# Fitting a helical minibinder to an 8-oxo-dGTP diphosphatase

The target, an 8-oxo-dGTP diphosphatase from Tindallia: MIHVTAAILRNESNKILIARRPPGKNLAGYWEFPGGKIEENESPEESLKRELKEEMNITVEVGKQLGETTHTYDTFTVHLMLYETALLSGDIQLKEHDRMAWVAAEELLDYLMAPADLPMIENLINTD

The starting binder, 67 residues long: QEEDEDEILDEAAAAAREALEQAERMLERLEERGSDPKIIKRIRRYLRKLNQRLQQAEERKERLRRQ

Folding the sequences together gives this model.
């Protein structure tokens, strides 16, 4: 089972950060909540802080878990965990993704969002 | 290397099919709940984008196989 974390990072306008996967990579052109695979001996919080620093050069505070989903592929299972996240410092610099956007929850599906993120998007749309 | 293009196209098609399946089930759930029509329209547009992407990936794979 592969454990993955992702951030629901909101700005002052209550919009959520999404980023587009670059050409030449798996799921190229899909938008996603930023995050990544938990490494050996990392907590989910440590993983998300590391990923956002590596991918976007920002320092964040990780809050409560907002949801999780498990998806089974032919040969492996992915456990995706999504966390409330707040920007502590830094200006976003895209080191992995090629585009970013701040998007209201009800407008997320105007973007080509990755399949793994769809259950959380439904949750965000249904929750006030 | 040129060896990765076919694999990339296979993964793109698989992702689009998975997203289609999940989005269709999401649409069904939201329609049963009587959700906001604007949200329903967004999901239907999202489904159209996925079908276009799937078609493009499959057409590109077909062109590669004929070369």
């Amino acid at each position: 089972m592969i454990h993955v974390t992702a951030a629901i990072l909101r700005n002052e306008s209550n919009k959520i950060l999404i980023a587009r996967r670059p050409p030449g990579k798996n799921l190229a052109g899909y938008w996603e909540f930023p995050g990544g695979k938990i490494e050996e001996n990392e907590s989910p919080e440590e993983s998300l802080k590391r990923e956002l620093k590596e991918e976007m050069n920002i320092t964040v505070e990780v809050g409560k878990q907002l949801g999780e989903t498990t998806h089974t592929y032919d040969t492996f299972t992915v456990h995706l965990m999504l966390y409330e996240t707040a920007l502590l410092s830094g200006d976003i610099q895209l080191k992995e993704h090629d585009r970013m956007a701040w998007v209201a929850a009800e407008e997320l599906l105007d973007y080509l969002m990755a399949p793994a993120d769809l259950p959380m998007i439904e949750n965000l749309i249904n929750t006030d | 290397q040129e060896e990765d293009e076919d694999e990339i196209l296979d993964e793109a098609a698989a992702a689009a099919r998975e997203a289609l399946e999940q989005a269709e089930r999401m649409l069904e759930r939201l329609e049963e709940r009587g959700s906001d029509p604007k949200i329903i329209k967004r999901i239907r547009r999202y489904l159209r984008k996925l079908n276009q992407r799937l078609q493009q990936a499959e057409e590109r794979k077909e062109r590669l196989r004929r070369q």

The target's site spans loops around Tyr30 and Leu112, a strand carrying His71, and helical stretches bearing Leu109, Pro115, Leu118 and several acidic residues. The binder lays two helices across it. All structures and binding effects here are computed, and none has been tested experimentally.

Each trial edits the binder and is compared with the working design, the best one up to that point.

## Along the two helices

What do p.Ala15Ile, p.Met26Ile and p.Arg33Lys, all in helix 1, do to affinity?

Predicted affinity increases, and this becomes the working design. Ala15 meets only target Tyr30, whereas the larger Ile15 also reaches Leu27 and Pro115, plausibly burying more nonpolar surface. Ile26 keeps methionine's contacts with target Leu118 and Glu122, and Lys33 turns a contact with target Asn126 into a hydrogen bond. No edit can be credited alone.

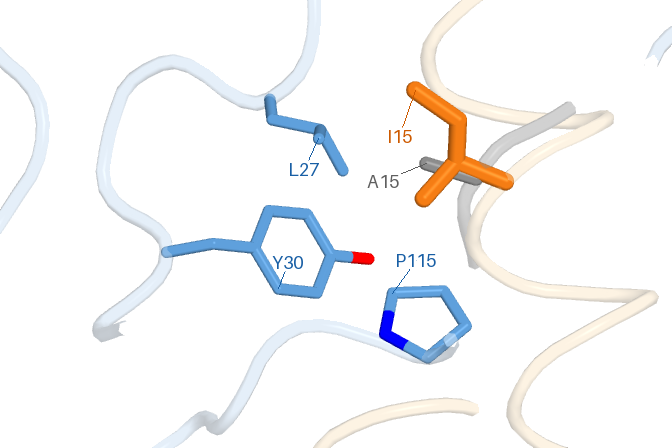
Binder p.Ala15Ile, with the old side chain gray, the new one orange, and target Leu27, Tyr30 and Pro115 blue. These views use one predicted model apiece and draw its polar contacts as dashes; only those that persist from model to model count as bonds in the text.

With p.Glu7Tyr, p.Glu18Arg and p.Arg53Phe, does the binder become less sticky?

Yes, it is predicted to be far less sticky, and the edits are dropped. The variant cannot be placed reliably, so only the old contacts offer clues. Glu7 has no lasting partner, but Glu18 hydrogen-bonds to target His71, and Arg53 to the backbone of target Ala28, which phenylalanine's side chain cannot do.

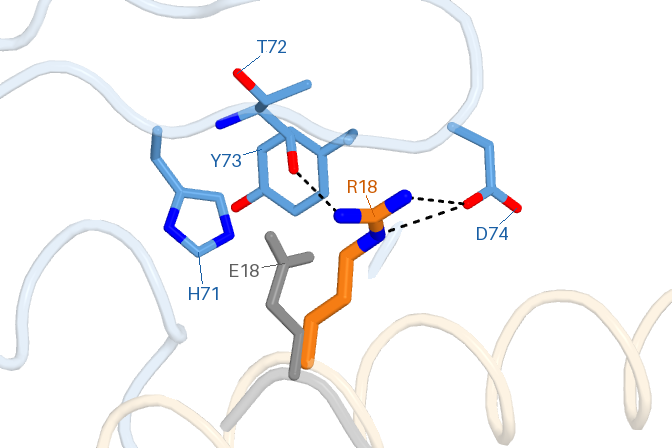
Binder p.Glu18Arg beside target His71, Thr72, Tyr73 and Asp74.

After p.Arg29Phe and p.Arg42Tyr, does the binder hold on more or less avidly?

Much less avidly, the prediction suggests, so neither stays. No dependable binding arrangement emerges. Arg29 in helix 1 forms a salt bridge with target Glu122, as Arg42 in helix 2 does with Glu107 and Asp110. Uncharged rings probably suit these acidic patches poorly.

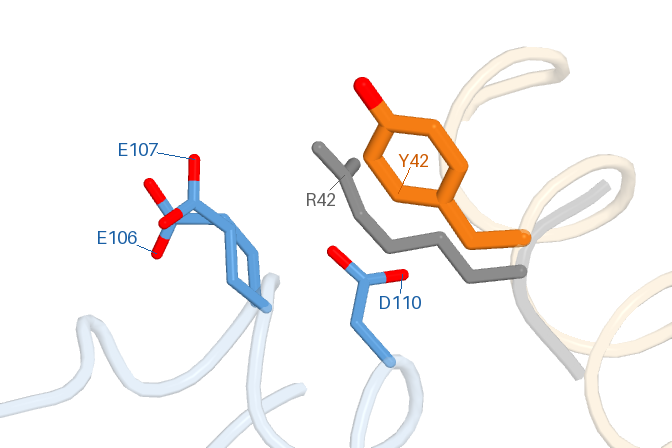
Binder p.Arg42Tyr, overlaid on the earlier design's pose, near target Glu106, Glu107 and Asp110.

Are p.Glu11Asn and p.Arg29Ile likely to strengthen binding?

No, they are predicted to weaken it greatly and are discarded. The variant's placement is uncertain. Glu11 only grazes target Asn26, so losing Arg29's charge pairing with target Glu122 is the likelier cause.

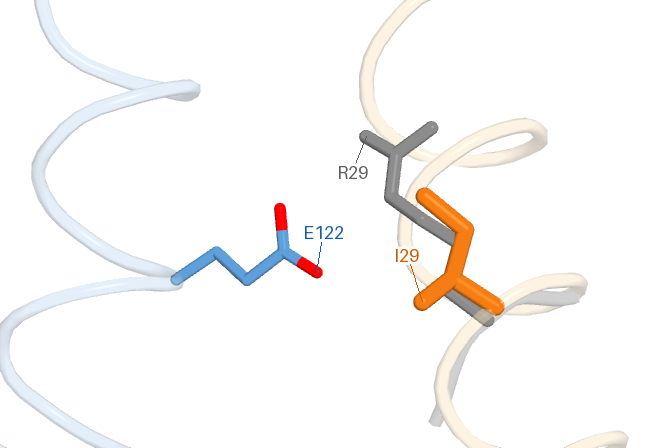
Binder p.Arg29Ile beside target Glu122.

How do p.Ile15Phe and p.Ala19Leu affect affinity?

Computed affinity falls sharply, and the working design stands. Ile15 nestles against target Leu27, Tyr30 and Pro115, with Ala19, a helical turn away, also against Pro115. Enlarging both may overcrowd that surface, although no trustworthy structure is available to show it.

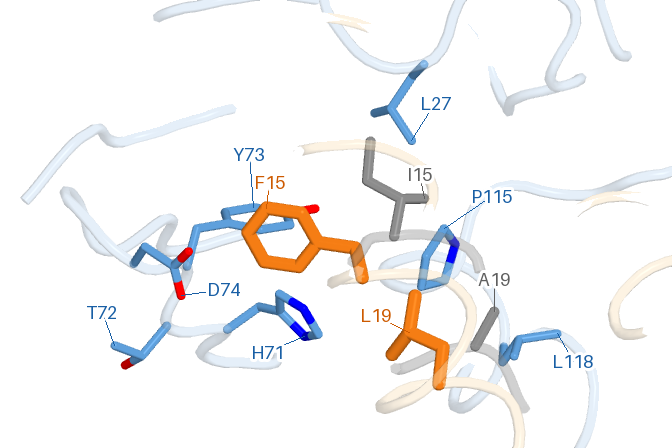
Binder p.Ile15Phe and p.Ala19Leu, overlaid on the earlier design's pose, near target Leu27, His71, Tyr73, Pro115 and Leu118.

## Around target Pro115 and Leu112

Do p.Gln22Leu and p.Lys49Met make the binder less sticky?

No, it is predicted to be stickier, and both carry forward. In helix 1, Gln22 hydrogen-bonds to the backbone of target Pro115 and touches Leu118; Leu22 rests against both residues and His71. In helix 2, Met49 trades lysine's hydrogen bond to the backbone of target Asp110 for contact with Tyr111 and Leu112. Together, the nonpolar contacts seem to outweigh the lost bonds.

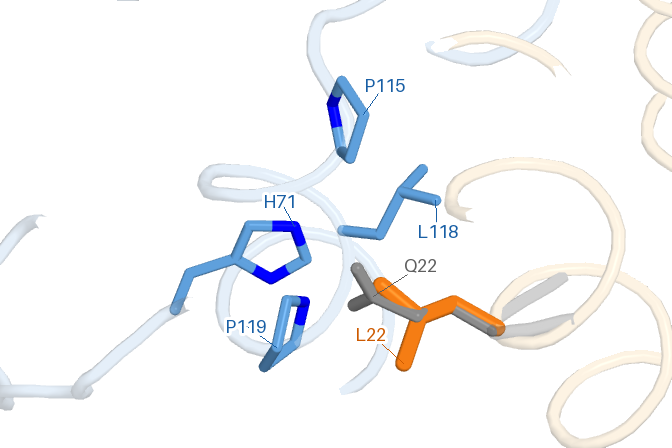
Binder p.Gln22Leu among target His71, Pro115, Leu118 and Pro119.

Is binding more or less avid after p.Glu18Gln and p.Ala23Pro?

Far less avid in the model, so the pair is set aside. The binder finds no convincing position. Beforehand, Glu18 lies against target His71 and Ala23 brushes Leu118. Glutamine preserves glutamate's shape, whereas proline lacks the backbone NH a helix needs, so disruption of helix 1 is the likelier explanation.

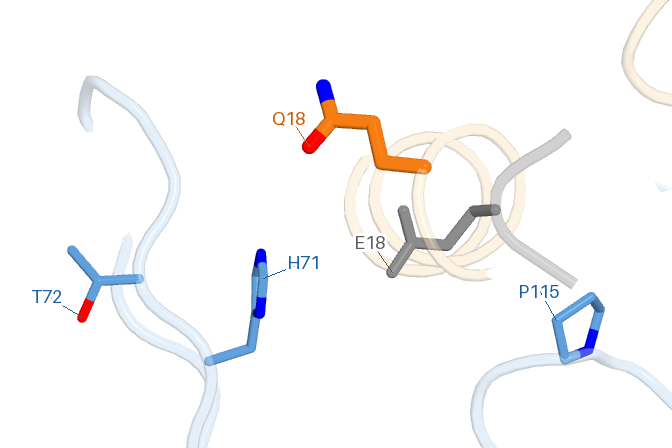
Binder p.Glu18Gln near target His71, Thr72 and Pro115.

Should p.Leu22Val with p.Arg53Phe strengthen binding?

No, a large weakening is predicted, and neither is kept. The shorter Val22 keeps target Leu118 and gains Pro119 but loses His71 and Pro115. Phe53 gives up arginine's hydrogen bond to target Ala28 and its contacts with Tyr30 and Leu112. Binder Arg42 also loses its salt bridge to target Glu107. A new backbone hydrogen bond from binder Ala16 to target Tyr30 apparently cannot compensate.

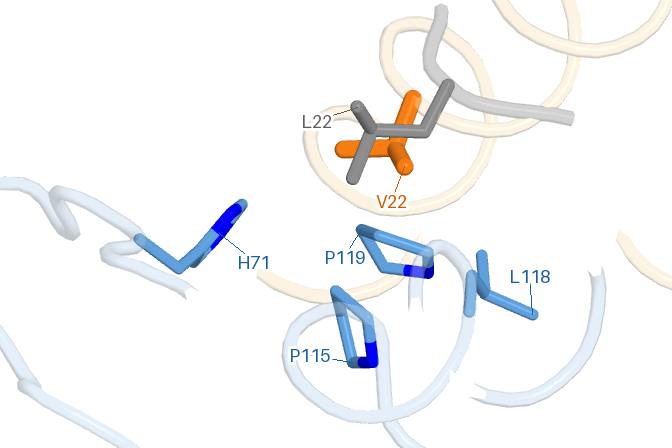
Binder p.Leu22Val among target His71, Pro115, Leu118 and Pro119.

What effect do p.Ser35Lys and p.Leu50Ala have on affinity?

Predicted affinity rises, and both join the working design. The contacts do not explain this. Position 35, in the binder's connecting loop, has no stable partner before or after. In helix 2, Leu50 lies against target Tyr30 and Leu112, while Ala50 only skims Leu112. Binder Ala19 also loses contact with target Pro115.

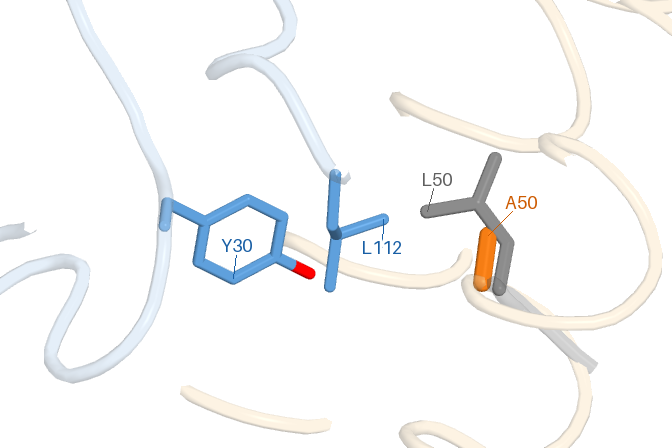
Binder p.Leu50Ala beside target Tyr30 and Leu112.

## The edges near target His71 and Ile125

With p.Glu18Gln and p.Leu30Phe, is the binder less sticky?

No, the model makes it stickier, and both are adopted. Glu18 by now only brushes the target, while Gln18 hydrogen-bonds to His71 and the Thr72 backbone and leans on Pro115. Its amide can donate hydrogen bonds as well as accept them. Binder Leu30 grazes target Asn126, whereas Phe30 lies against Glu122 and Ile125. Binder Lys35 also gains a hydrogen bond to Asn126, though Leu22 loses target His71. Either edit may drive the gain, which reinforces the suspicion that proline caused glutamine's earlier setback.

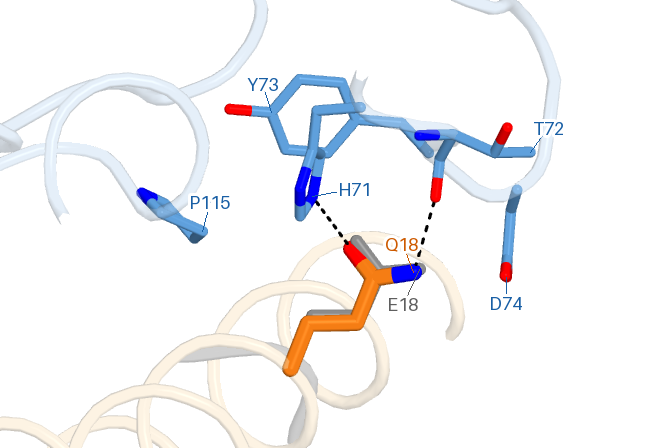
Binder p.Glu18Gln near target His71, Thr72, Tyr73, Asp74 and Pro115.

After p.Ala14Ser and p.Ile39Leu, is binding more or less avid?

Apparently neither: predicted binding is about the same, and the working design stays. Ser14 in helix 1 turns a glancing contact with target Asp74 into a hydrogen bond. Leu39 in helix 2 keeps target Ile125 and adds Glu106. These gains may be offset as binder Phe30 loses target Glu122 and binder Tyr46 loses Leu109.

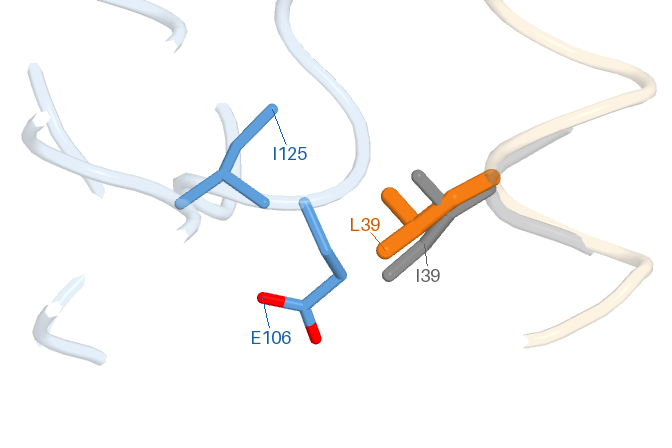
Binder p.Ile39Leu beside target Glu106 and Ile125.

Are p.Ala16Phe and p.Phe30Asn likely to tighten binding?

No, much weaker binding is expected, and they are rejected. Phe16 touches target Tyr30 more fully than alanine does. Asn30 hydrogen-bonds to target Glu122 and Asn126 but leaves Ile125, and binder Gln18 loses target His71. Exposed hydrogen bonds compete with water and may poorly replace a ring's nonpolar contact.

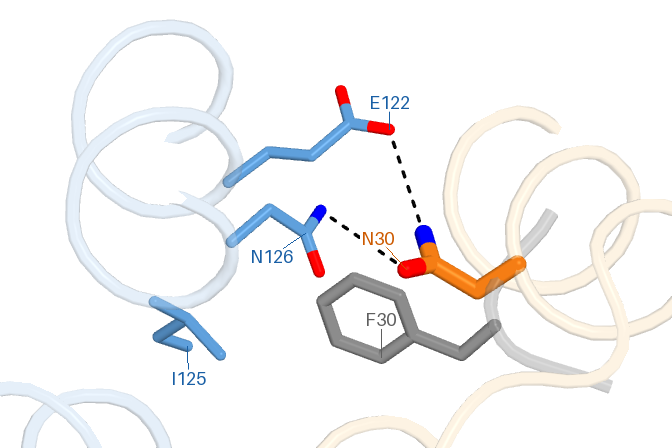
Binder p.Phe30Asn near target Glu122, Ile125 and Asn126.

## The nonpolar face and its rim

How does affinity respond to p.Ile15Phe and p.Tyr46Asn?

It drops steeply in the prediction, so neither is retained. The complex cannot be modelled with confidence. Ile15 fits among target Leu27, Tyr30, Tyr73 and Pro115, where a ring may be too bulky. Tyr46 in helix 2 spans target Leu109, Tyr111, Leu112, Met113 and Leu118 and hydrogen-bonds to the Met113 backbone. Small, polar asparagine is unlikely to cover that surface.

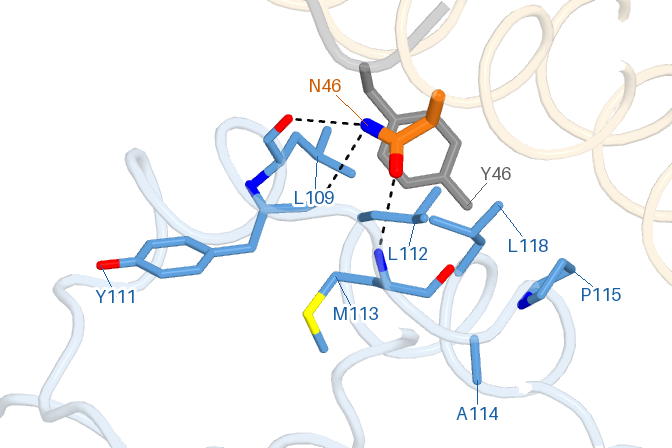
Binder p.Tyr46Asn among target Leu109, Tyr111, Leu112, Met113 and Leu118.

Does the binder get less sticky with p.Ile15Leu and p.Arg29Ile?

Yes, far less by prediction, and the working design is unchanged. Leu15 keeps target Leu27, Tyr30 and Tyr73 but misses Pro115. Ile29 merely skims target Glu122, with no salt bridge. Every replacement of Arg29 has accompanied a large predicted loss, suggesting its charge matters, though it never changes alone.

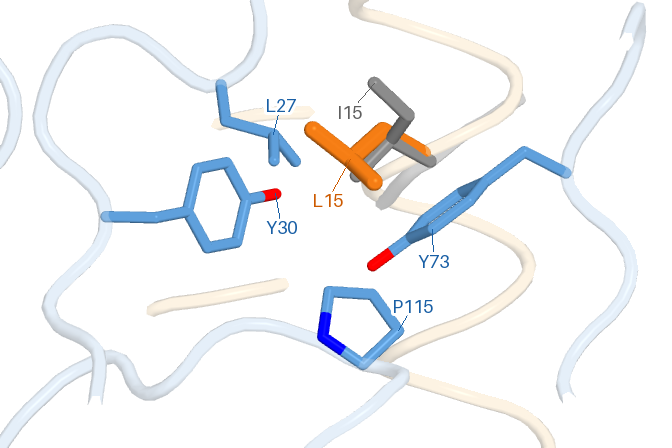
Binder p.Ile15Leu among target Leu27, Tyr30, Tyr73 and Pro115.

Do p.Asp4Arg, p.Ala14Ser and p.Ile39Leu make binding more or less avid?

Neither, it seems: predicted binding holds roughly level, and the edits are left out. Ser14 again hydrogen-bonds to target Asp74 and Leu39 adds Glu106, while binder Phe30, Tyr46 and Met49 shed contacts. Position 4 has no regular partner with either charge. Since the other two edits are also neutral without it, the charge reversal appears to matter little.

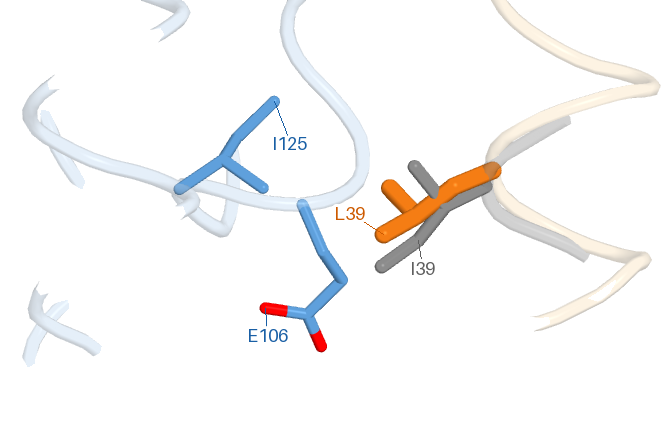
Binder p.Ile39Leu next to target Glu106 and Ile125.

Would p.Ala19Thr and p.Phe30Tyr strengthen binding?

No, they are predicted to weaken it and are not kept. Thr19 sits closer against target Pro115 than alanine does. The binder's new Tyr30 keeps target Glu122 but loses Ile125, as asparagine does here. Hydrogen bonds from binder Gln18 to target His71 and from binder Lys35 to target Asn126 also vanish. Position 30 may prefer a wholly nonpolar side chain.

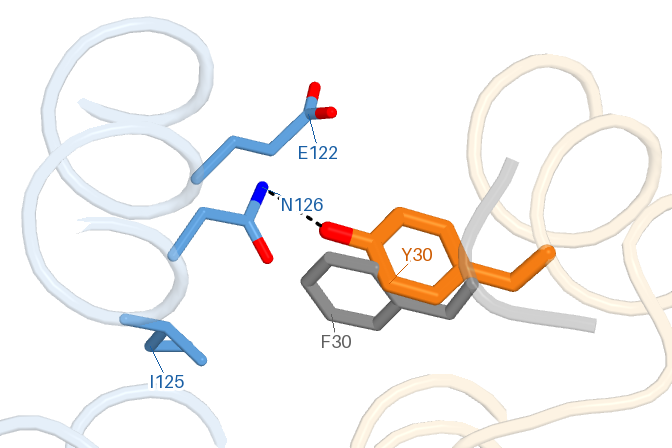
Binder p.Phe30Tyr near target Glu122, Ile125 and Asn126.

What happens to affinity with p.Gln18Phe and p.Ile26Asn?

Modelled affinity decreases greatly, and both are dropped. Phe18 touches target His71, Tyr73 and Pro115 but cannot make glutamine's hydrogen bonds. The binder's new Asn26 loses target Leu118 and only grazes Glu122, while binder Phe30 loses target Ile125. The pair probably mismatches both a polar edge and a nonpolar patch.

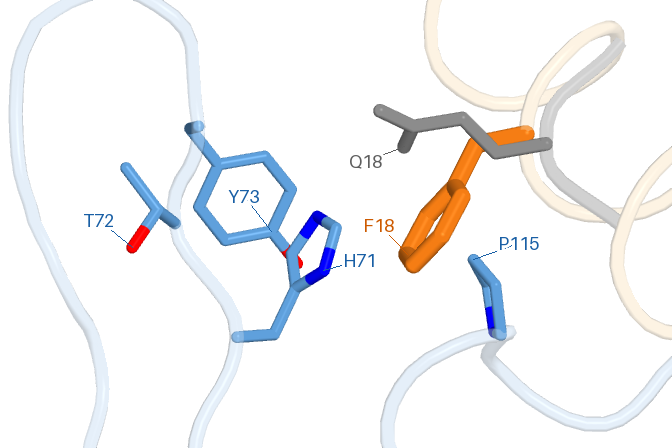
Binder p.Gln18Phe near target His71, Thr72, Tyr73 and Pro115.

Is the binder less sticky with p.Ala16Met and p.Ala50Met?

Yes, it is expected to be much less sticky, so both alanines remain. Met16, like alanine, only brushes target Tyr30. Met50 regains the contacts leucine makes with target Tyr30 and Leu112, but binder Met49 loses Asp110 and Leu112, and binder Arg42 loses its hydrogen bond to the Glu106 backbone. Bulk at position 50 may unseat helix 2, consistent with the earlier gain alongside alanine.

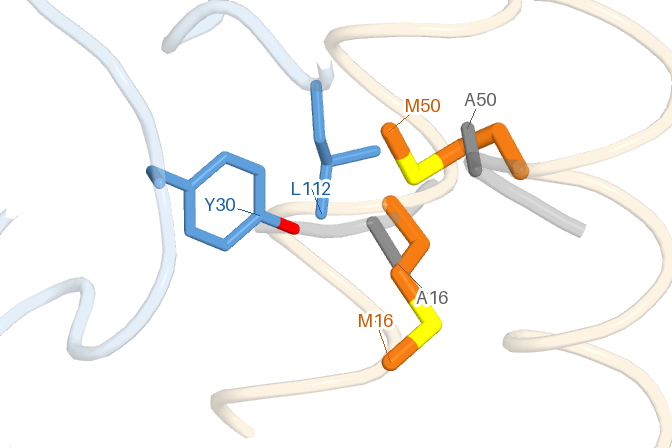
Binder p.Ala50Met and p.Ala16Met beside target Tyr30 and Leu112.

After p.Lys35Asp and p.Tyr46Glu, does the binder cling more or less avidly?

Far less avidly, the computation suggests, and neither is adopted. No credible docked structure results. Lys35's hydrogen bond to target Asn126 and Tyr46's broad nonpolar contact are both at stake. Glutamate would probably bury a charge among the target's leucines, and both edits bring negative charge toward an already acidic site.

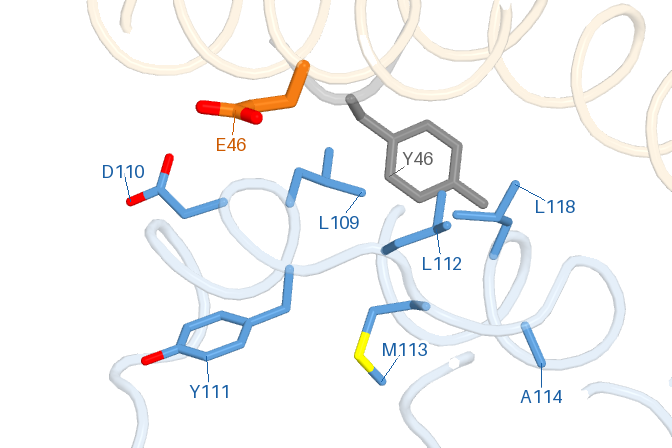
Binder p.Tyr46Glu, overlaid on the earlier design's pose, among target Leu109, Asp110, Leu112, Met113 and Leu118.

## What this target wants from a binder

The best design overall carries p.Ala15Ile, p.Glu18Gln, p.Gln22Leu, p.Met26Ile, p.Leu30Phe, p.Arg33Lys, p.Ser35Lys, p.Lys49Met and p.Leu50Ala. Its interface is modelled with confidence, and its predicted binding is far better than the starting binder's.

Its sequence: QEEDEDEILDEAAAIARQALELAERILERFEEKGKDPKIIKRIRRYLRMANQRLQQAEERKERLRRQ

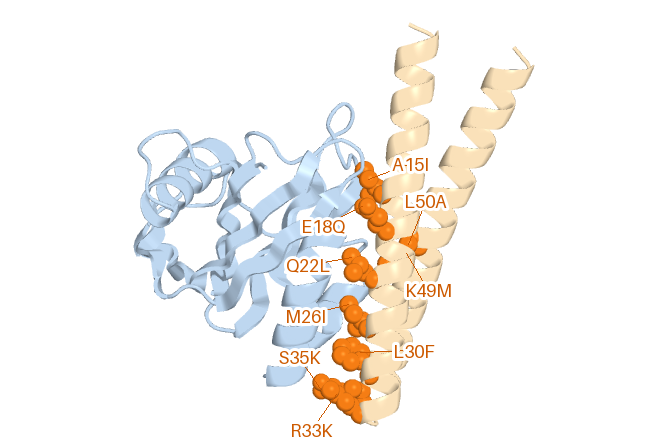
The final complex, with the target pale blue, the binder pale orange and side chains that differ from the start as orange spheres.

Although edits always come in groups, the predictions favor a consistent pattern. Helix 1 needs a nonpolar stripe: Ile15 against target Leu27, Tyr30, Tyr73 and Pro115, Leu22 and Ile26 over target Leu118, and Phe30 reaching target Ile125. Helix 2 contributes Ile39 against target Ile125, Ile43 against Leu109, Met49 beside Tyr111 and Leu112, and the broad ring of Tyr46, which also bonds to the Met113 backbone.

Around the rim, the predictions favor positive charges facing the target's acids: binder Arg29 with Glu122, Arg42 with Glu107 and Asp110, and Arg45 with Asp110. Binder Gln18, Lys35 and Arg53 supply hydrogen bonds to the target's His71 strand, Asn126 and Ala28 backbone, respectively.

The predictions argue against removing arginine at binder position 29, 42 or 53, putting polar side chains at 26 or 30, or replacing the ring at 46 with a small or charged group. They also disfavor phenylalanine at 15, extra bulk at 16, 19 or 50, and proline within helix 1.